# Minibinder mutations against a DUF7683 domain-containing protein

The target is a DUF7683 domain-containing protein from Chitinophagaceae.

Target sequence: MGSKNLLDKLERVERTINIYRLSDDELIDEVNIDSISFESLTKIVPPPAEDPLLYDGYRLNAEQLKELNSQVDNKIDLRFDLFYYILVCGGVYNW

Starting binder: QPPVWMLQRTALLLQALQAAADDESLSPEARRRARSMADYIEREFEEARRTGRRFEIEYRPEQ

Folding the sequences together gives this model.
């Protein structure tokens, strides 16, 4: 019962770039990017047809990260020799 | 009740598991497995809600 209505309870989403260490996949940091409008985000990370709201996780390439970096105040240090970067969406639910 | 945070990927997975559990085109075994996984996620979500902690399944891409 509660699970059938879970998405109806969604109050808001929070979007981050999660930074993982290549050597052991450890999560090093989460950088909030909610300052970037969803419209701007979809131009950088085009949503696939099955996920139009970018709710899944997406590994970002260098070009996407440079563009995202140009739009945020808190610049992400890009070290592709050490880290990989995932666009992540969290939901905040009013249960 | 205070709001609870969950990865949207996990919310999508839960929705898909619930649909699979009711999908009569799938074998009874596949439906039972889907329901069991959905029940597990639901229990963990309810525990997070009860304790005020995040429901944290850390996102790790398949490698």
């Amino acid at each position: 019962m509660g699970s059938k209505n879970l998405l109806d309870k969604l109050e808001r989403v929070e979007r981050t770039i999660n930074i993982y260490r290549l050597s052991d996949d450890e999560l090093i940091d989460e950088v909030n990017i909610d300052s970037i409008s969803f419209e701007s985000l979809t131009k950088i990370v085009p949503p696939p047809a099955e996920d139009p709201l970018l709710y899944d996780g997406y590994r970002l390439n260098a070009e996407q990260l440079k563009e995202l970096n140009s739009q945020v105040d808190n610049k992400i240090d890009l070290r592709f020799d050490l880290f990989y970067y995932i666009l992540v969406c969290g939901g905040v639910y009013n249960w | 009740q205070p709001p609870v945070w969950m990865l949207q990927r996990t919310a999508l997975l839960l929705q898909a598991l619930q649909a699979a559990a009711d999908d009569e085109s799938l074998s009874p075994e596949a439906r039972r497995r889907a329901r069991s996984m959905a029940d597990y996620i639901e229990r963990e979500f309810e525990e997070a809600r009860r304790t005020g902690r995040r429901f944290e399944i850390e996102y790790r891409p398949e490698q």

All structures and binding effects here are predictions from modelled interfaces, not measurements.

## P2I

What does P2I do in the binder's opening loop?

It ranks far worse than the starting design, which remains the baseline. P2 has no steady hold on the target, yet with isoleucine the complex cannot be modelled reliably. Contacts do not explain this.

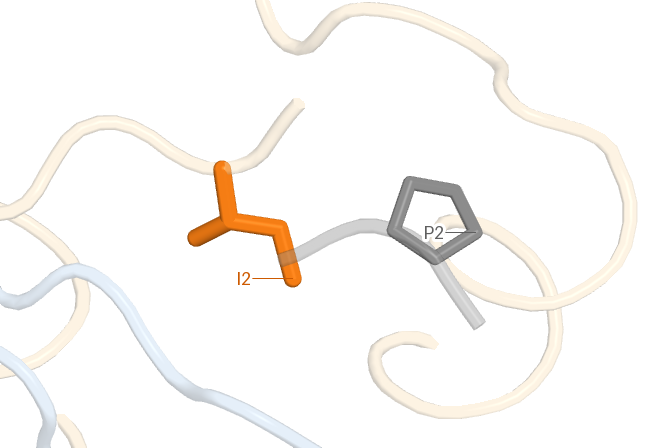
P2I overlaid on the earlier pose, with the old side chain gray, the new one orange and no target residue (blue in other close-ups) near enough to draw. Each close-up shows one of several predicted models, with close polar atoms joined by dashes; some don't hold up in repeat predictions, and the text doesn't count them.

## L14F

How does L14F fare in the binder's first helix?

Predicted affinity is higher, and this becomes the baseline. Leucine only grazes target L6, whereas phenylalanine rests against both L6 and W95. The larger ring probably bridges these hydrophobic side chains.

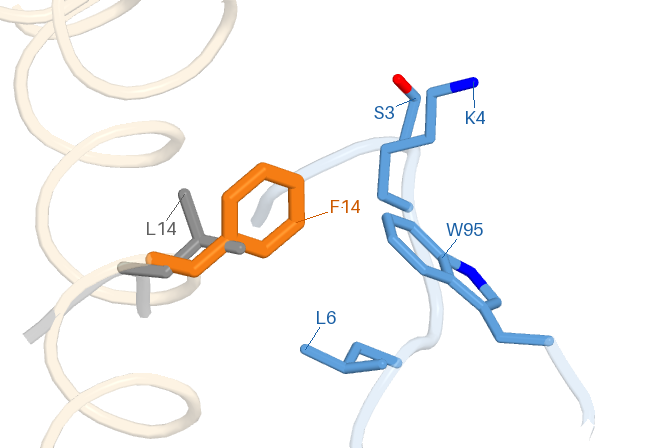
L14F beside target K4, L6 and W95.

## L7Y

What comes of L7Y on the binder's strand?

It ranks better and is carried forward. Leucine skims target V88, C89 and G90, while tyrosine settles onto V88, plausibly covering more nonpolar surface. Binder W5 and E58 also gain hydrogen bonds to target E14 and Y20, respectively.

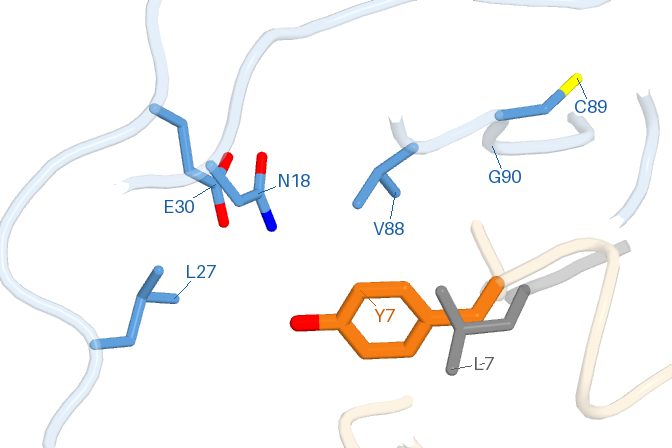
L7Y with target V88, C89 and G90.

## Q8N

Does Q8N, a shorter amide in the binder's first helix, matter?

The ranking is essentially unchanged, so the baseline stays. Both amides lie against target Y55 and hydrogen-bond to Y93 and, backbone to backbone, to C89. Asparagine gives up some packing but adds a hydrogen bond to target G91's backbone, apparently an even trade.

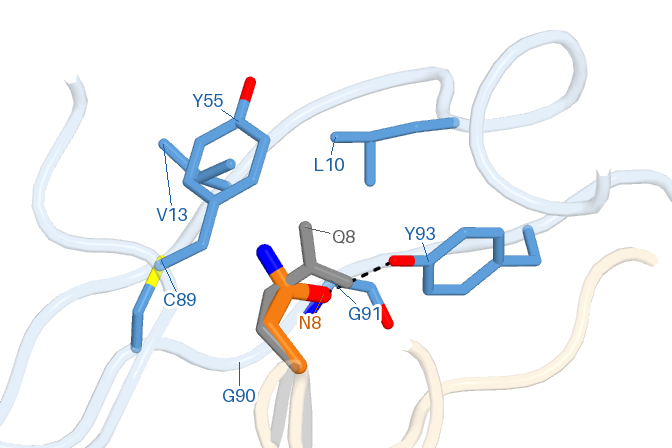
Q8N among target Y55, C89, G91 and Y93.

## Q18K

What about adding a positive charge to the same helix with Q18K?

Predicted affinity hardly moves, and the mutation is not kept. Glutamine only brushes target K4 and lysine finds no lasting partner, suggesting a peripheral position.

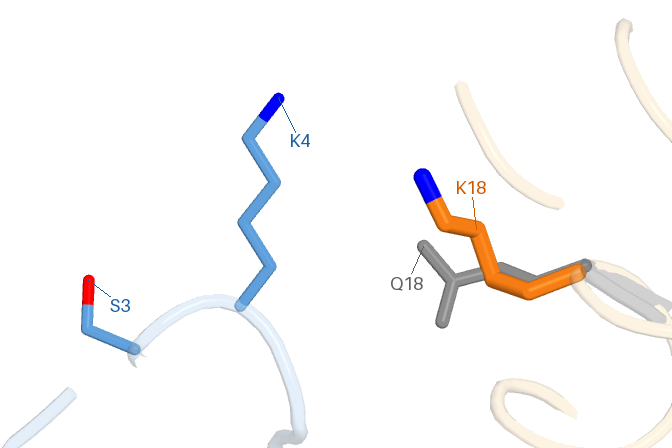
Q18K near target S3 and K4.

## R9H

How does the first helix respond to R9H?

The design ranks worse, and R9 stays. Arginine lies against target D56 and forms a salt bridge with it. Histidine, shorter and mostly uncharged, scarcely reaches target Y55 or D56, so the lost charge pair is the likely cause.

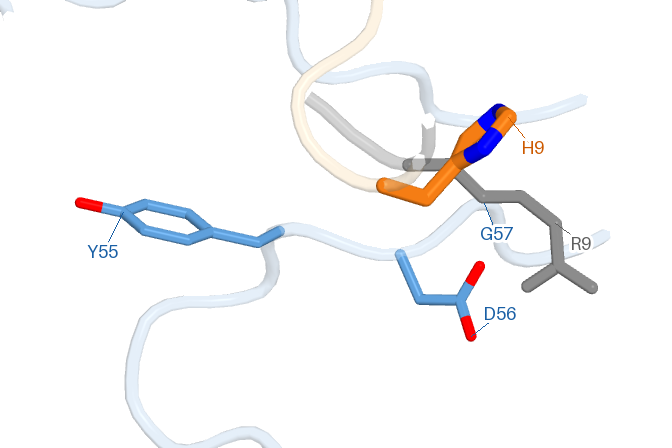
R9H with target Y55, D56 and G57.

## P3V

What follows from P3V in the opening loop?

Predicted affinity is far lower, so proline is retained. Valine extends proline's contact with target V92 to Y93 and N94, but binder A11 loses target Y93 and binder F14 loses W95. Proline's rigidity may help seat the neighbouring strand.

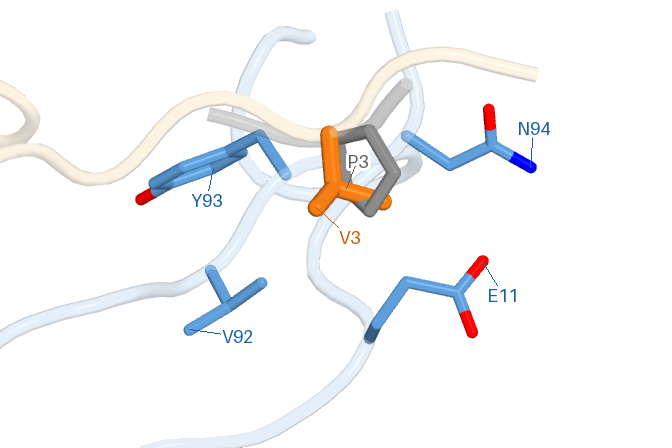
P3V beside target V92, Y93 and N94.

## Q8M

How does Q8M, a nonpolar replacement in the first helix, compare?

It ranks worse than the baseline and is dropped. Methionine preserves glutamine's packing and adds target L10, but loses the hydrogen bond to target Y93. Asparagine keeps that bond and holds its rank, so an amide seems more useful here than extra hydrophobic contact.

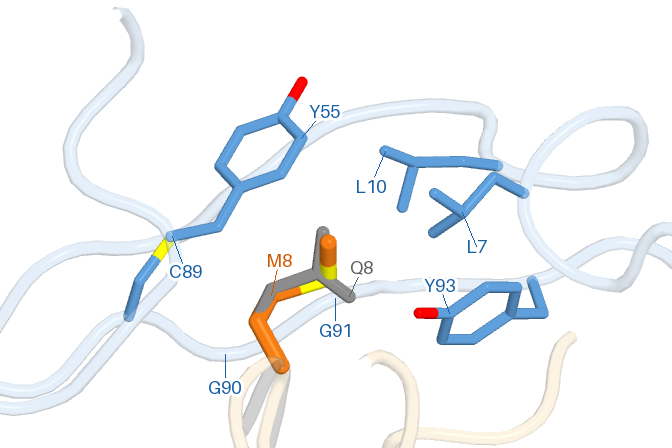
Q8M with target L10, Y55, C89 and Y93.

## Q8W, F14Q and E42M

What happens when Q8W and F14Q in the first helix join E42M in the second?

The combination ranks far worse and is discarded. Binder W8 reaches target L7 but lacks the hydrogen bond to Y93. Binder Q14 bonds to the backbone of target K4 and L6 but leaves W95, while binder M42 adds target L6 to glutamate's contact with W95. The losses at 8 and 14 are plausible causes, though neither is isolated.

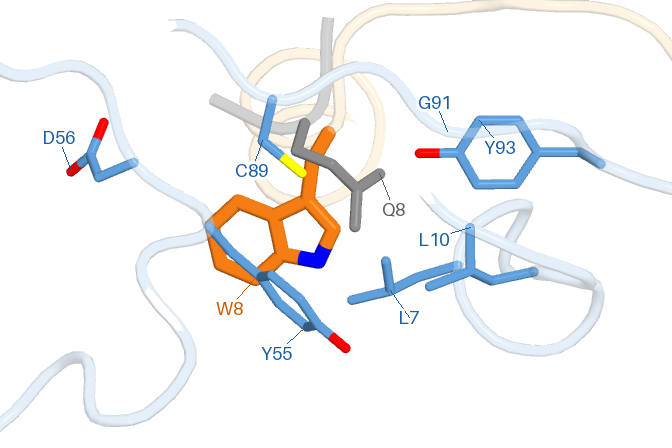
Q8W among target L7, Y55, C89 and Y93.

## P3W, M6Q and Q63T

What is the joint effect of P3W in the opening loop, M6Q on the strand and Q63T at the tail?

Predicted affinity is far lower, and none is kept. No reliable binding arrangement emerges. In the baseline, P3 touches target V92, M6 nestles against target L6 and Y93, and Q63 only grazes target R59. Losing proline or methionine could matter, but the effects cannot be separated.

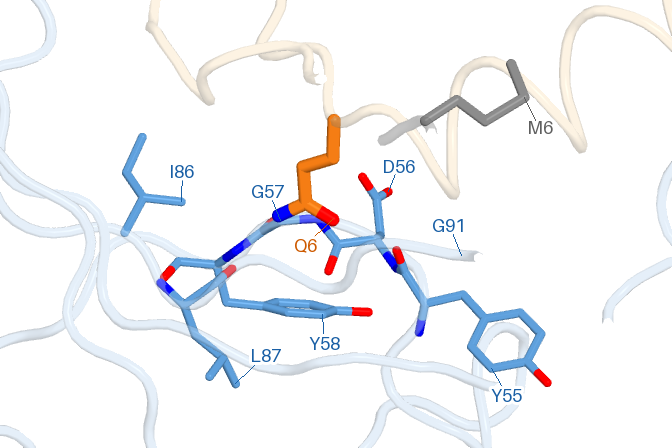
M6Q overlaid on the earlier pose, near target Y55, D56, G57 and G91.

## F14L

What does F14L, restoring the original helix residue, do now?

It ranks far worse, so F14 stays. Leucine again falls short of target W95 and only skims L6, and binder E42 also loses W95. This supports the idea that the ring fills the space between the two target residues.

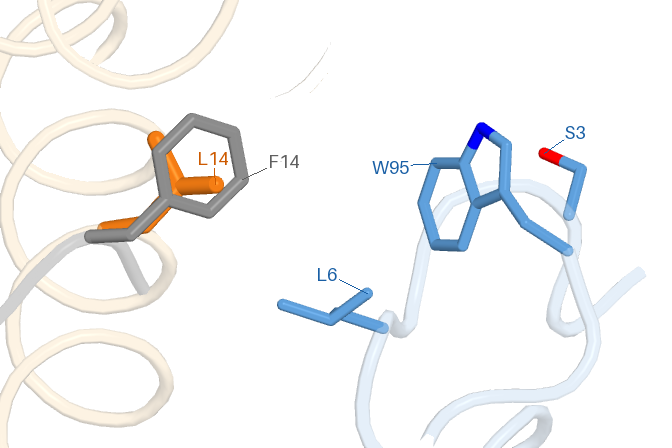
F14L with target L6 and W95.

## Y7R, E42A and P61A

How do Y7R on the strand, E42A in the second helix and P61A in the final loop fare together?

They rank far worse, leaving the baseline in place. Binder R7 still meets target V88, but A42 no longer reaches target W95, and A61 shifts from target G57 and I86 to Y84. The hydrogen bonds to target E14 and Y20 also disappear. No single mutation can be blamed.

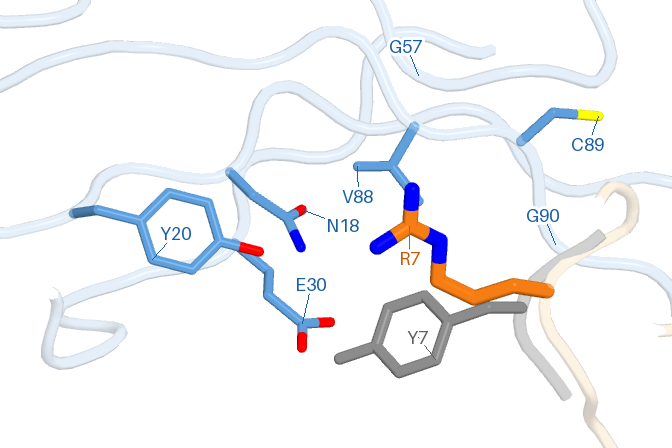
Y7R near target E30, V88 and G90.

## Q8N, L12V and F55L

What results from Q8N and L12V in the first helix plus F55L in the final loop?

Predicted affinity is higher, and all three enter the baseline. Binder N8 again bonds to target G91's backbone, V12 adds target L7 to leucine's contact with Y55, and R9 regains a backbone hydrogen bond with target Y55. Neither residue at binder position 55 steadily touches the target. Since Q8N alone is neutral, the gain probably involves the other mutations or the combination.

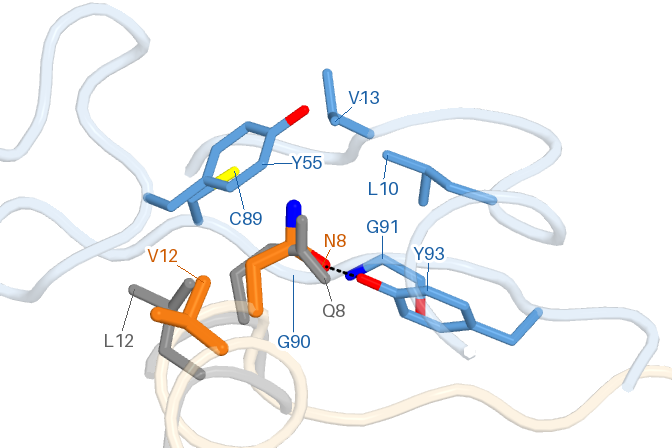
Q8N and L12V with target Y55, C89, G91 and Y93.

## F45N

What does the second helix make of F45N?

The design ranks far worse, and F45 is retained. Phenylalanine lies against target Y93 and W95, whereas asparagine meets only W95. A small polar group is probably a poor fit for this aromatic cluster.

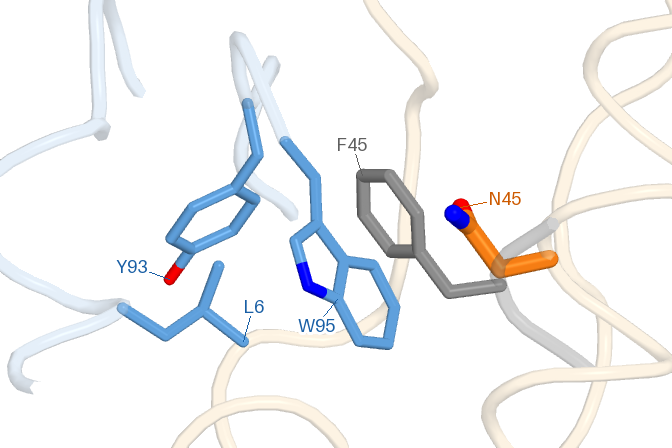
F45N beside target L6, Y93 and W95.

## V4I

How much does V4I, one extra carbon on the strand, change?

Predicted affinity is far lower, so valine stays. The backbone hydrogen bond to target Y93 survives, but binder N8 and F45 stop packing against that tyrosine. The added bulk may disturb the fit around it.

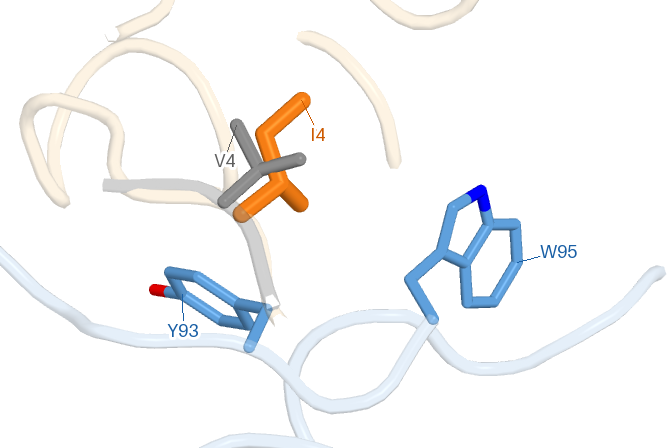
V4I with target Y93 and W95.

## A11M

Where does A11M in the first helix rank?

It ranks worse and is set aside. Methionine touches the same target residues as alanine, L6 and Y93, while binder M6 loses target L6 and binder V12 loses L7. The longer side chain may crowd its neighbours.

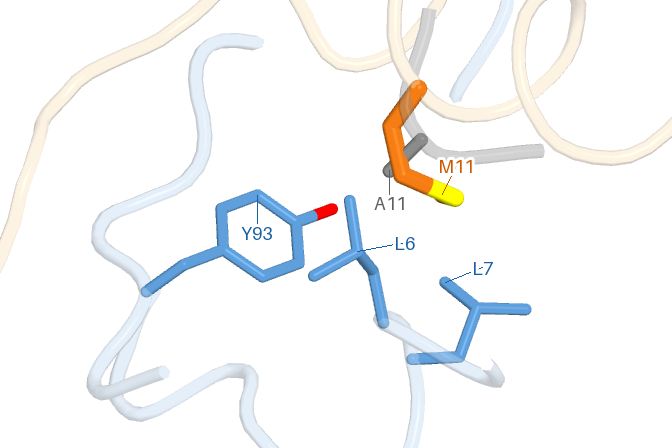
A11M among target L6, L7 and Y93.

## Y7W, Q15T and Q18D

What do Y7W on the strand and Q15T and Q18D in the first helix do together?

Predicted affinity is lower, and the baseline holds. Binder W7 keeps tyrosine's contact with target V88, and position 18 stays marginal. Threonine loses Q15's hydrogen bonds to target N5 and the backbone of L6 and L7, a plausible cause that is not tested alone.

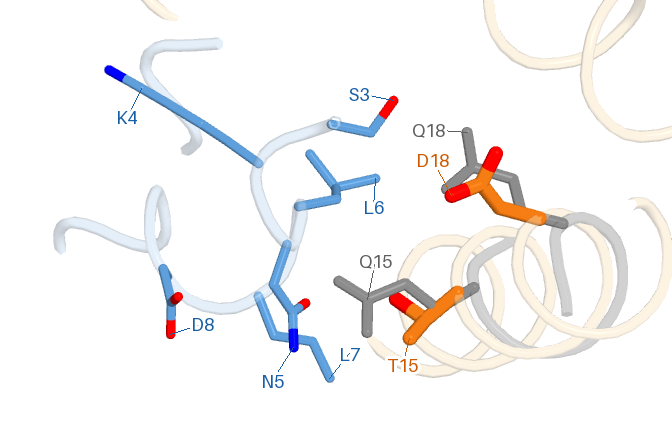
Q15T and Q18D near target S3, N5, L6 and L7.

## F14I

How does F14I, a branched side chain in the first helix, perform?

It ranks worse, so phenylalanine remains. Isoleucine still reaches target L6 and W95, but binder V12 loses target L7 and Y55, and R9 loses its backbone bond to Y55. Reaching both partners seems insufficient, and the flat ring may seat the helix better.

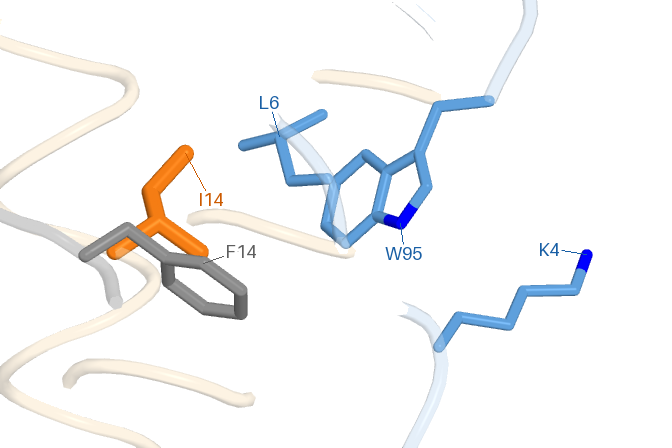
F14I with target K4, L6 and W95.

## V4I, M6F and Y59F

What happens with V4I and M6F on the strand plus Y59F in the final loop?

This variant ranks far worse and is not kept. Binder I4 adds contact with target W95, F6 preserves methionine's contacts, and position 59 has no steady partner either way. Binder N8 and A11 stop packing against target Y93. V4I is very costly alone and may account for the drop.

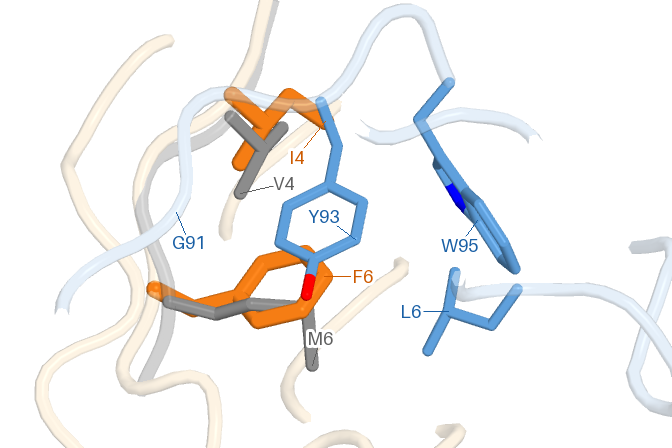
M6F and V4I with target L6, G91, Y93 and W95.

## What this target wants

The best design carries L7Y, Q8N, L12V, L14F and F55L. It ranks far better than the start, with a confidently predicted interface.

Final binder: QPPVWMYNRTAVLFQALQAAADDESLSPEARRRARSMADYIEREFEEARRTGRRLEIEYRPEQ

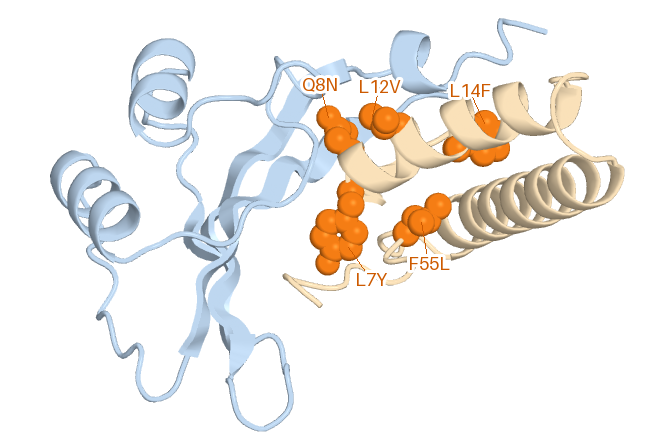
The final complex, with the target pale blue, the binder pale orange and mutated side chains as orange spheres.

The predictions favor a binder strand whose V4 and M6 form backbone hydrogen bonds with target Y93 and G91, with binder Y7 covering target V88. Around target L6, Y93 and W95, they favor aromatic rings at binder positions 14 and 45 and compact residues at 4 and 11.

Among the binder's polar residues, they favor an amide at 8 to bond with target Y93, arginine at 9 to pair with target D56, and probably glutamine at 15 for target N5 and the adjoining backbone. Binder position 18 appears tolerant.

The changes they disfavor are replacing the binder's prolines at 2 and 3, enlarging 4 or 11, removing the rings at 14 or 45, and trading the polar bonds at 8 or 9 for other side-chain chemistry.